# A helical minibinder against Chloracidobacterium 8-oxo-dGTP diphosphatase

Target, the 8-oxo-dGTP diphosphatase of Chloracidobacterium: MVETPQPTTTLVVAAVCVDGPRVLLTQRPPTGRFANQWEFPGGKLHWNEAPEAGLQRELNEELGVQIAVGSPLHIIHYAVDARQAFAVMFYWARITGGAPALRGVQAACWVRPEDMTALDILAPNRPVVARLCQLAARPGGLCPQFD

Starting minibinder, 71 residues: SLFKNEEERELFFSMHEFGLSMFGNSPDKYRDIFEKKLIALFREAKEKGESLNKVVSKFIQFVQQLVKEAQ

Here is the predicted structure of the unmutated complex.
């Protein structure tokens, strides 16, 4: 009987960055893993890096923006293959400086949750889309938590 | 009550599911362990006025330590 190694889990942070009723999505490059798919912007945490710091760094690197990081919203875990998994921590966020520039993503769009289902969104992110649709349907719409 | 609102309750469930996913071969062994840990962390944060970001960080560290010990 051959043992299969347990996959290595990488910690990732992602921003649910809001502007009124709309949320920022970014499109992955046309080459590489998950090419052309849409996702919530973010990236891998560095060793000993706090999630807030990692989100601020990643959104600055990818989009050239400064953000306020709010409360955590959701965590997912999914296997990429037999050797790799990601744990993705989703946080509310808001841009506090700059405007999105494309520094490592193919596109960036502000999208209402109900319109996200028309996009080719990375499948593991879909539970977050469903959650956002539920929140948006409530009186008052999206109510991101910041302090 | 443990949760201020439905959003905190949903976060709790997503964290519990995350913990179990790390031990897919033995989820029943860890179901109560993670539930009890999460309850304790949410109560501590409420009592101390700590942010939910701290709760997430502490739980992630707890799960990672258990994974290391199981290896």
């Amino acid at each position: 009987m051959v043992e299969t190694p347990q996959p290595t889990t990488t910690l990732v942070v992602a921003a649910v960055c809001v502007d009124g009723p709309r949320v920022l999505l970014t499109q992955r490059p046309p080459t590489g893993r998950f090419a052309n798919q849409w996702e919530f912007p973010g990236g891998k945490l560095h060793w000993n890096e706090a999630p807030e710091a990692g989100l601020q760094r990643e959104l600055n690197e990818e989009l050239g923006v400064q953000i306020a990081v709010g409360s955590p919203l959701h965590i997912i875990h999914y296997a990429v293959d037999a050797r790799q998994a990601f744990a993705v921590m989703f946080y509310w966020a808001r841009i506090t400086g700059g405007a999105p520039a494309l520094r490592g993503v193919q596109a960036a769009c502000w999208v209402r949750p109900e319109d996200m289902t028309a996009l080719d969104i990375l499948a593991p992110n879909r539970p977050v889309v469903a959650r956002l649709c539920q929140l948006a349907a409530r009186p008052g719409g999206l109510c991101p938590q910041f302090d | 009550s443990l949760f201020k609102n439905e959003e905190e309750r949903e976060l709790f469930f997503s964290m519990h599911e995350f913990g179990l996913s790390m031990f897919g071969n033995s989820p029943d062994k860890y179901r109560d362990i993670f539930e009890k840990k999460l309850i304790a962390l949410f109560r501590e944060a409420k009592e101390k006025g700590e942010s939910l970001n701290k709760v997430v960080s502490k739980f992630i560290q707890f799960v990672q330590q258990l994974v290391k010990e199981a290896q």

The site centred on a largely nonpolar patch formed by the target's strand residues L11, H74, I75, H77, A87, M89 and Y91, with P72 in an adjoining loop. Helices 1 and 3 of the binder lay across it, and at one edge the binder's E6 and E7 formed salt bridges in the region of target R131 and R138. All structures and effects on binding here were computed, so they are plausible guesses and not measurements.

Each mutant was made from the best design so far, called the incumbent, and compared with it. Every swap was in the binder.

## Helix 1 and the loop beyond it

The first mutant carried L11N, replacing a helix 1 leucine that rested on target P72 and H74. It was predicted to impair binding. No reliable pose emerged, so the asparagine's contacts were unknown. A polar amide was probably a poor substitute for leucine's hydrocarbon against the two rings.

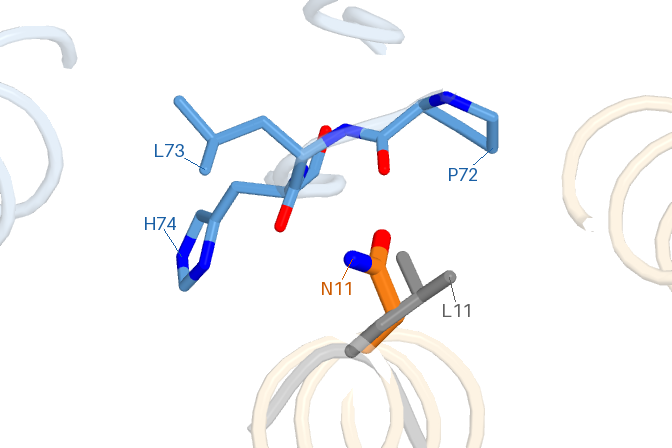
L11N laid onto the earlier design's pose, with the old side chain gray, the new one orange, and target P72, L73 and H74 blue. The close-ups each come from a single predicted structure, whose polar contacts are dashed; the discussion ignores those that don't recur across predictions.

F18D and I60L came together. Binder F18 had touched target I75, H77 and A87, while I60, on helix 3, had touched target L11 and M89. The pair was predicted to impair binding, and the mutant could not be placed with confidence. Burying a carboxylate where an aromatic ring had been would be costly, but neither swap was tested alone.

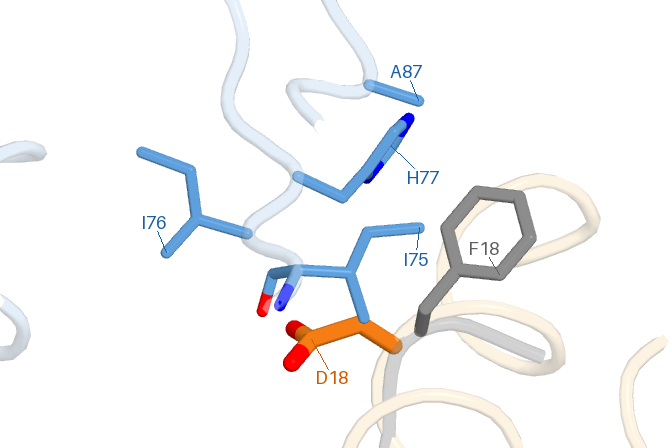
F18D beside target I75, I76, H77 and A87.

Another mutant combined E7D with G24P. Binder E7 had formed salt bridges with target R131 and R138, and G24, in the loop after helix 1, had no lasting partner. Together the swaps were predicted to improve binding, and both passed into the new incumbent. D7 kept both bridges and P24 grazed target Q6, although binder E6 lost its bridge to target R138 and binder N53 its hydrogen bond to target Y91. Proline may have stiffened the loop, but the credit could not be assigned to either swap.

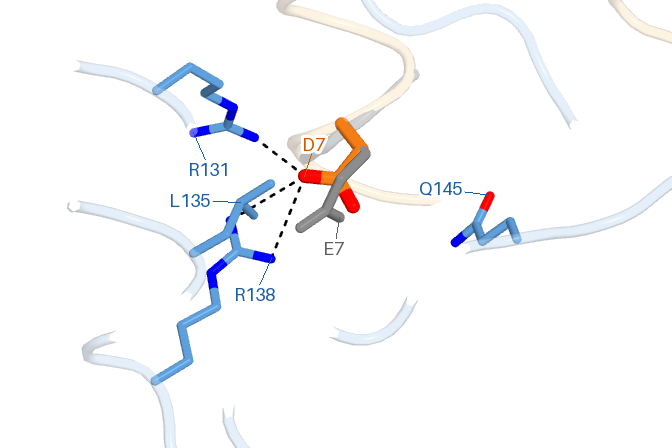
E7D with target R131, L135, R138 and Q145.

In this incumbent, binder M22 lay against target T9 and H77. Exchanging it for leucine, M22L, was predicted to impair binding. The leucine retained H77 but lost T9, which suggested that a shorter, branched side chain could not span the surface that flexible methionine covered.

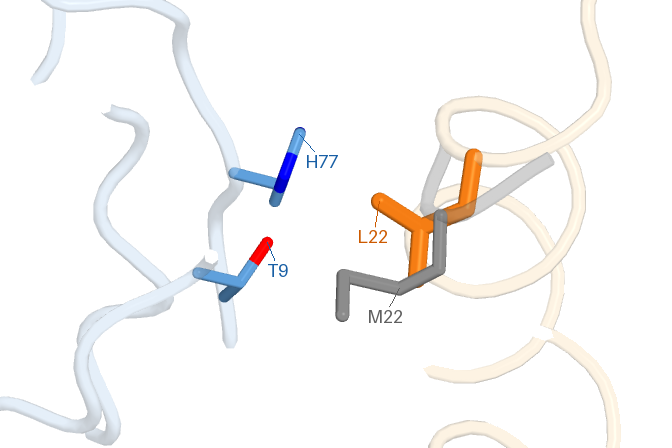
M22L next to target T9 and H77.

## Helix 3 and the target's strands

S57I enlarged a helix 3 serine that only brushed target P51. Predicted binding was essentially unchanged, and the serine stayed. The isoleucine did settle against P51; elsewhere, binder L11 gained target L73, and binder N53 recovered its hydrogen bond to target Y91. The contacts did not explain why these additions brought no benefit.

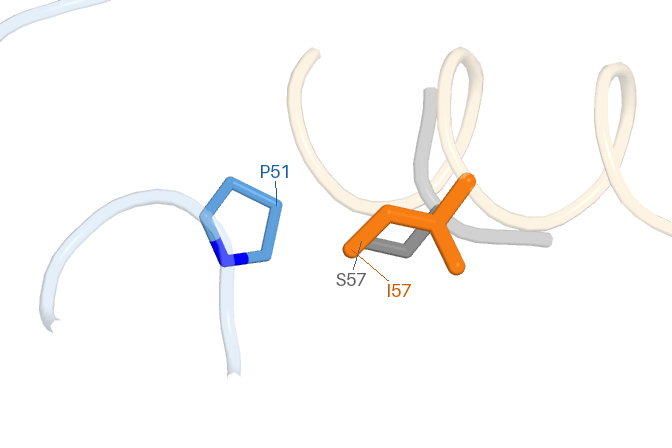
S57I beside target P51.

Farther along the helix, Q64V replaced a glutamine in light contact with target L11. This swap was predicted to impair binding. Valine made no consistent contact with the target, though binder L11 and N53 showed the same gains as in the preceding mutant. It was probably too short to reach across, and its branching close to the backbone is also less favorable in a helix.

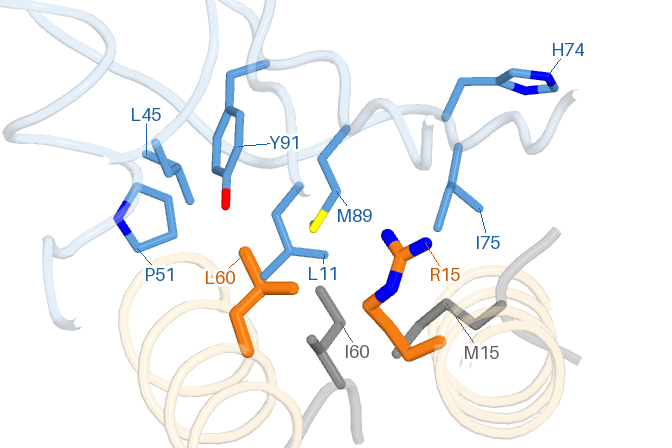
Q64V near target L11.

The next mutant paired M15R with I60L. Binder M15 had rested on target I75, and binder I60 on target L11 and M89. The combination was predicted to impair binding severely, and it gave no dependable pose. A charged arginine facing nonpolar I75 was a plausible cause, although I60L may have contributed.

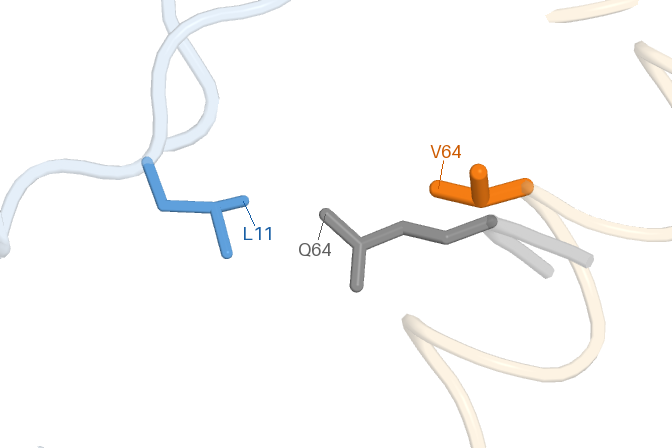
I60L and M15R among target L11, L45, P51, H74, I75, M89 and Y91.

Binder V56 touched target P72 in the incumbent, and V56N put an amide of similar size in its place. The change was predicted to impair binding. Asparagine formed a hydrogen bond to target Y91 but gave up the contact with P72. The bond probably did not repay the lost packing and the cost of stripping water from the amide.

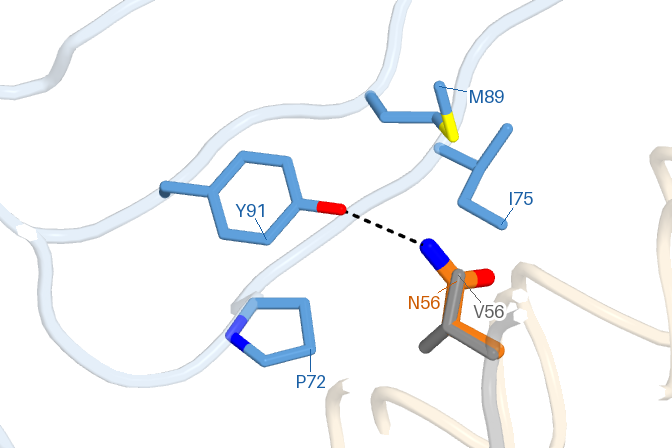
V56N with target P72, I75, M89 and Y91.

Two nonpolar residues of helix 3 changed in the mutant carrying L52I and I60V. The leucine had leaned on target P72, and the isoleucine on target L11 and M89. These swaps were predicted to impair binding, leaving the incumbent in place. The bound arrangement was too uncertain to show new contacts. Moving a branch at position 52 or removing a carbon at position 60 could have loosened the fit, but their effects were not separated.

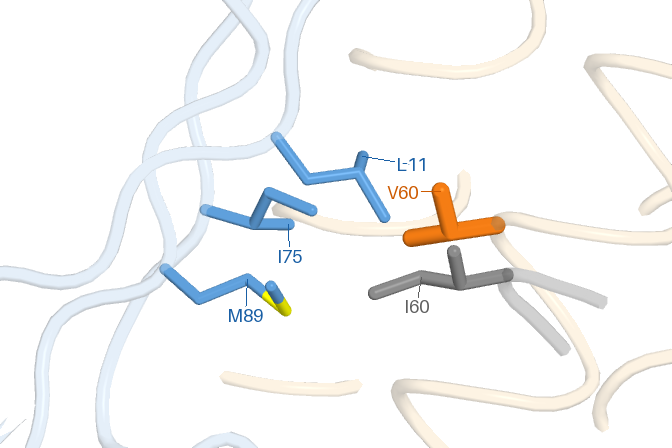
I60V beside target L11, I75 and M89.

## The middle of the interface

S14Q lengthened a helix 1 residue that sat against target H74 and formed a hydrogen bond to the backbone of target I75. It was predicted to improve binding, and the mutant became the incumbent. Glutamine kept both interactions while its neighbors shifted. Binder L11 gained target I75, and binder F18 and M22 both reached target L11; meanwhile F18 left target I75, and binder S21 lost its hydrogen bond to target H77. The longer side chain may have let the helix settle differently while still holding the target's backbone.

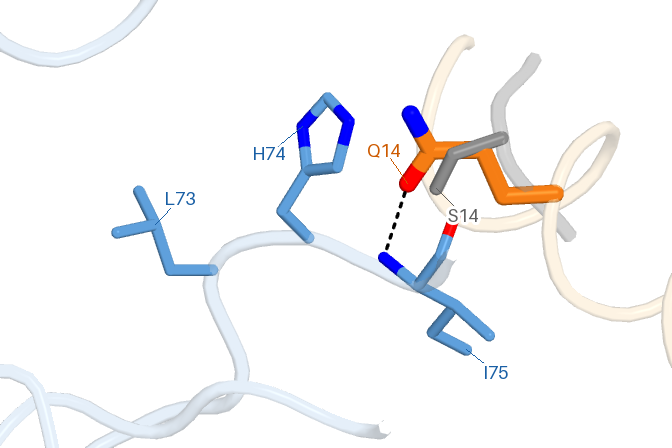
S14Q alongside target L73, H74 and I75.

Binder M22 now lay on target T9 and L11. Its swap to glutamine, M22Q, was predicted to impair binding. Glutamine held only T9, and binder M15 also lost target I75. Taken with M22L, this suggested that the position needed both reach and nonpolar character, since each replacement supplied only one of them.

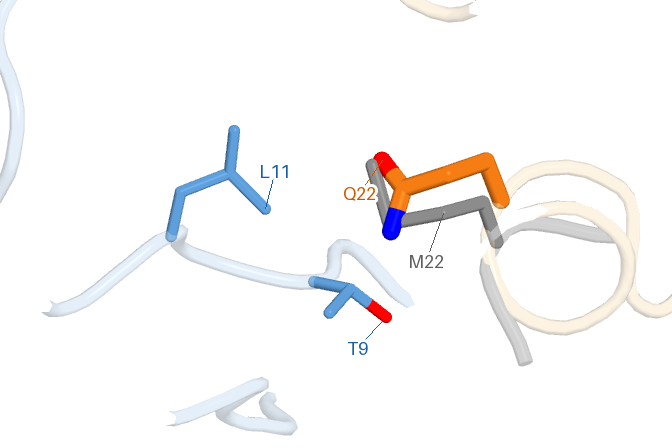
M22Q next to target T9 and L11.

On helix 3, V56L added a carbon to the valine that touched target P72. The swap was predicted to improve binding greatly and was carried forward. Leucine kept P72 and also reached target I75, M89 and Y91. Binder F18 gained target M89, while binder N53 no longer packed against target E52. Leucine apparently filled a nonpolar hollow that the smaller valine and asparagine had left partly empty.

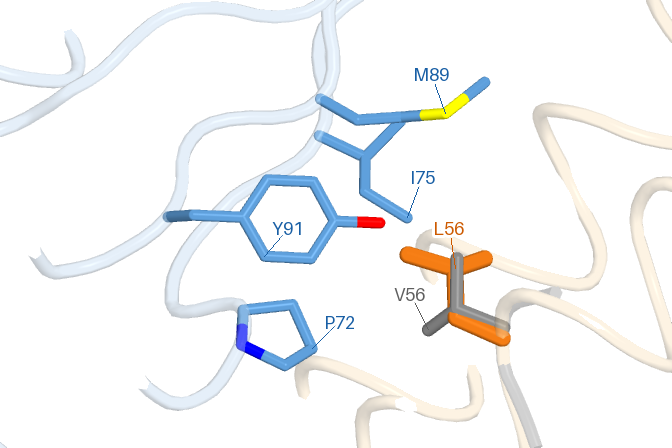
V56L among target P72, I75, M89 and Y91.

L11V made the opposite exchange on helix 1, where the binder's leucine covered target P72, H74 and I75. This was predicted to impair binding sharply. Valine retained only P72. Elsewhere, binder D7 lost its bridge to target R138, binder F18 traded target M89 for I75, and binder N25 stopped resting on target Q6. Given that asparagine had also fared poorly here, a nonpolar side chain of leucine's length seemed to help seat the whole helix.

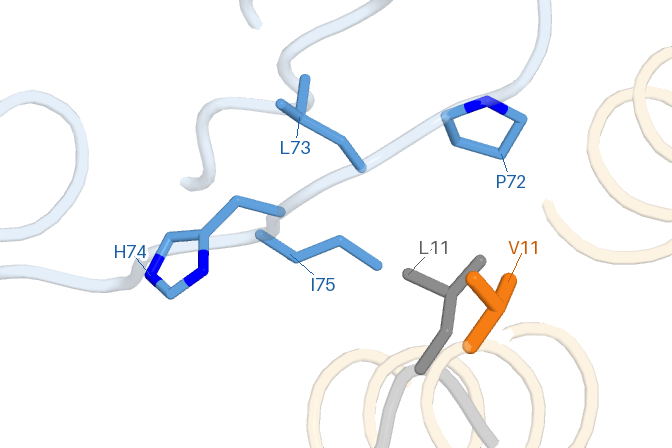
L11V with target P72, L73, H74 and I75.

## The loop and the far turns of helix 3

In the binder's loop, N25 lay against target Q6 and shared a hydrogen bond with it. N25D, which added a negative charge with little change of shape, was predicted to impair binding. Aspartate kept both interactions, so the contacts did not account for the result. Repulsion from nearby target E3 was one possibility.

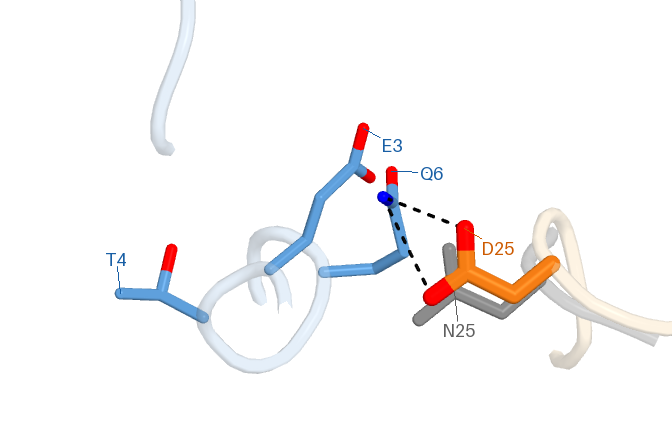
N25D near target E3, T4 and Q6.

I60D placed an aspartate where the binder's isoleucine met target M89. The mutant was predicted to impair binding by a wide margin. Aspartate only skimmed target L11 and M89. Along the same helix, binder N53 lost a hydrogen bond to target E52, and binder Q64 and K68 both lost target W47. A charge facing this nonpolar surface probably unsettled much of helix 3.

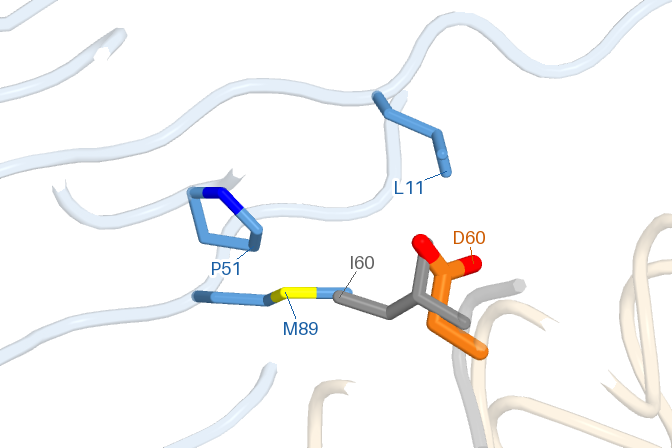
I60D beside target L11, P51 and M89.

One turn away, Q64S shortened a glutamine that by now packed against target L11 and W47. It was predicted to impair binding heavily. Serine, like valine earlier, found no stable partner on the target. Both results pointed to a need for length, probably because glutamine's long side chain offered a packing surface despite its polar tip.

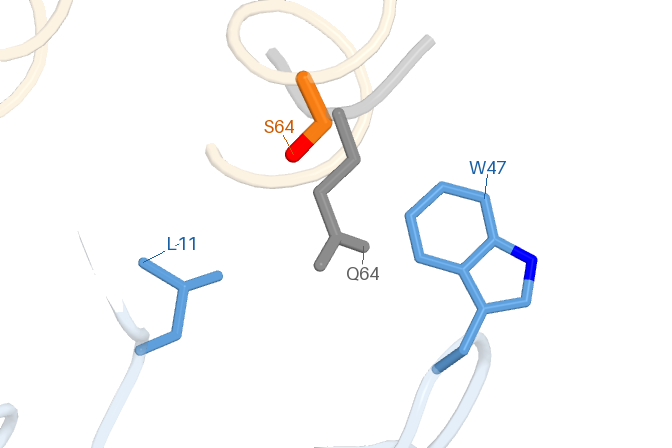
Q64S with target L11 and W47.

## The binding face of helix 1

Binder F18 contacted target L11, A87 and M89, and F18L exchanged its ring for a smaller, branched side chain. The swap was predicted to improve binding, giving a new incumbent. Leucine kept those partners and added target I75. Binder S21 gained a backbone hydrogen bond to target T9 and binder I60 regained target L11, though binder N25 lost its hydrogen bond to target Q6. Leucine may have allowed a closer fit while preserving the nonpolar character that aspartate had lacked.

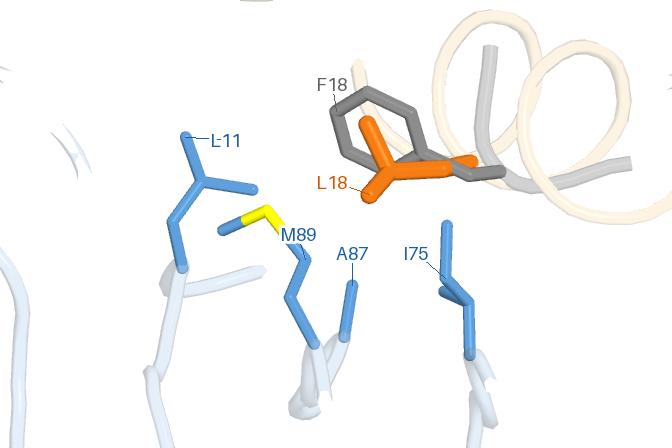
F18L among target L11, I75, A87 and M89.

D7E restored the starting glutamate where the binder's aspartate formed salt bridges with target R131 and R138. It was predicted to leave binding about the same, and D7 was retained. Glutamate made only glancing contact with the two arginines, which suggested that these bridges contributed little, as is common near water. It also hinted that G24P had mattered more in the earlier pair, though that swap was never tested alone.

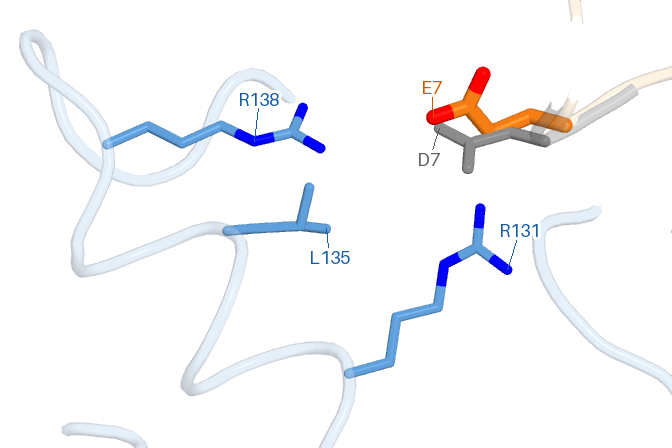
D7E beside target R131, L135 and R138.

## The assembled interface

The best design of the series carried E7D, S14Q, F18L, G24P and V56L. Together these swaps were predicted to improve binding greatly over the start, and the interface was modelled with confidence.

Its sequence: SLFKNEDERELFFQMHELGLSMFPNSPDKYRDIFEKKLIALFREAKEKGESLNKVLSKFIQFVQQLVKEAQ

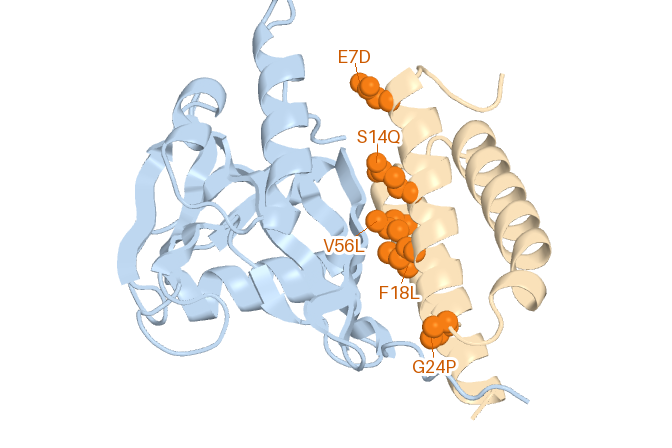
The whole final complex, with the target pale blue, the binder pale orange, and the side chains that differ from the start as orange spheres.

## What the target wants from a binder

Above all, the predictions favored nonpolar side chains sized to the patch around target L11, P72, I75, A87, M89 and Y91. Leucines at binder positions 11, 18 and 56 carried this core, supported by binder M15, L52 and I60. Fit appeared to matter more than bulk, since leucine was preferred to the smaller valine at 11 and 56 and to the larger phenylalanine at 18.

Around the core, the predictions favored reach: glutamine at binder position 14 to bond with the backbone of target I75, methionine at 22 to span target T9 and L11, and glutamine at 64 to meet target L11 and W47. The preferred binder loop held P24 and a neutral N25 beside target Q6. Either acidic residue served at binder position 7, and added bulk at 57 brought no predicted gain.

The changes to avoid, by these predictions, were polar or charged residues on the binder's nonpolar face, seen most directly at 11, 22, 56 and 60, a negative charge at 25, and shorter side chains at 11, 22 and 64.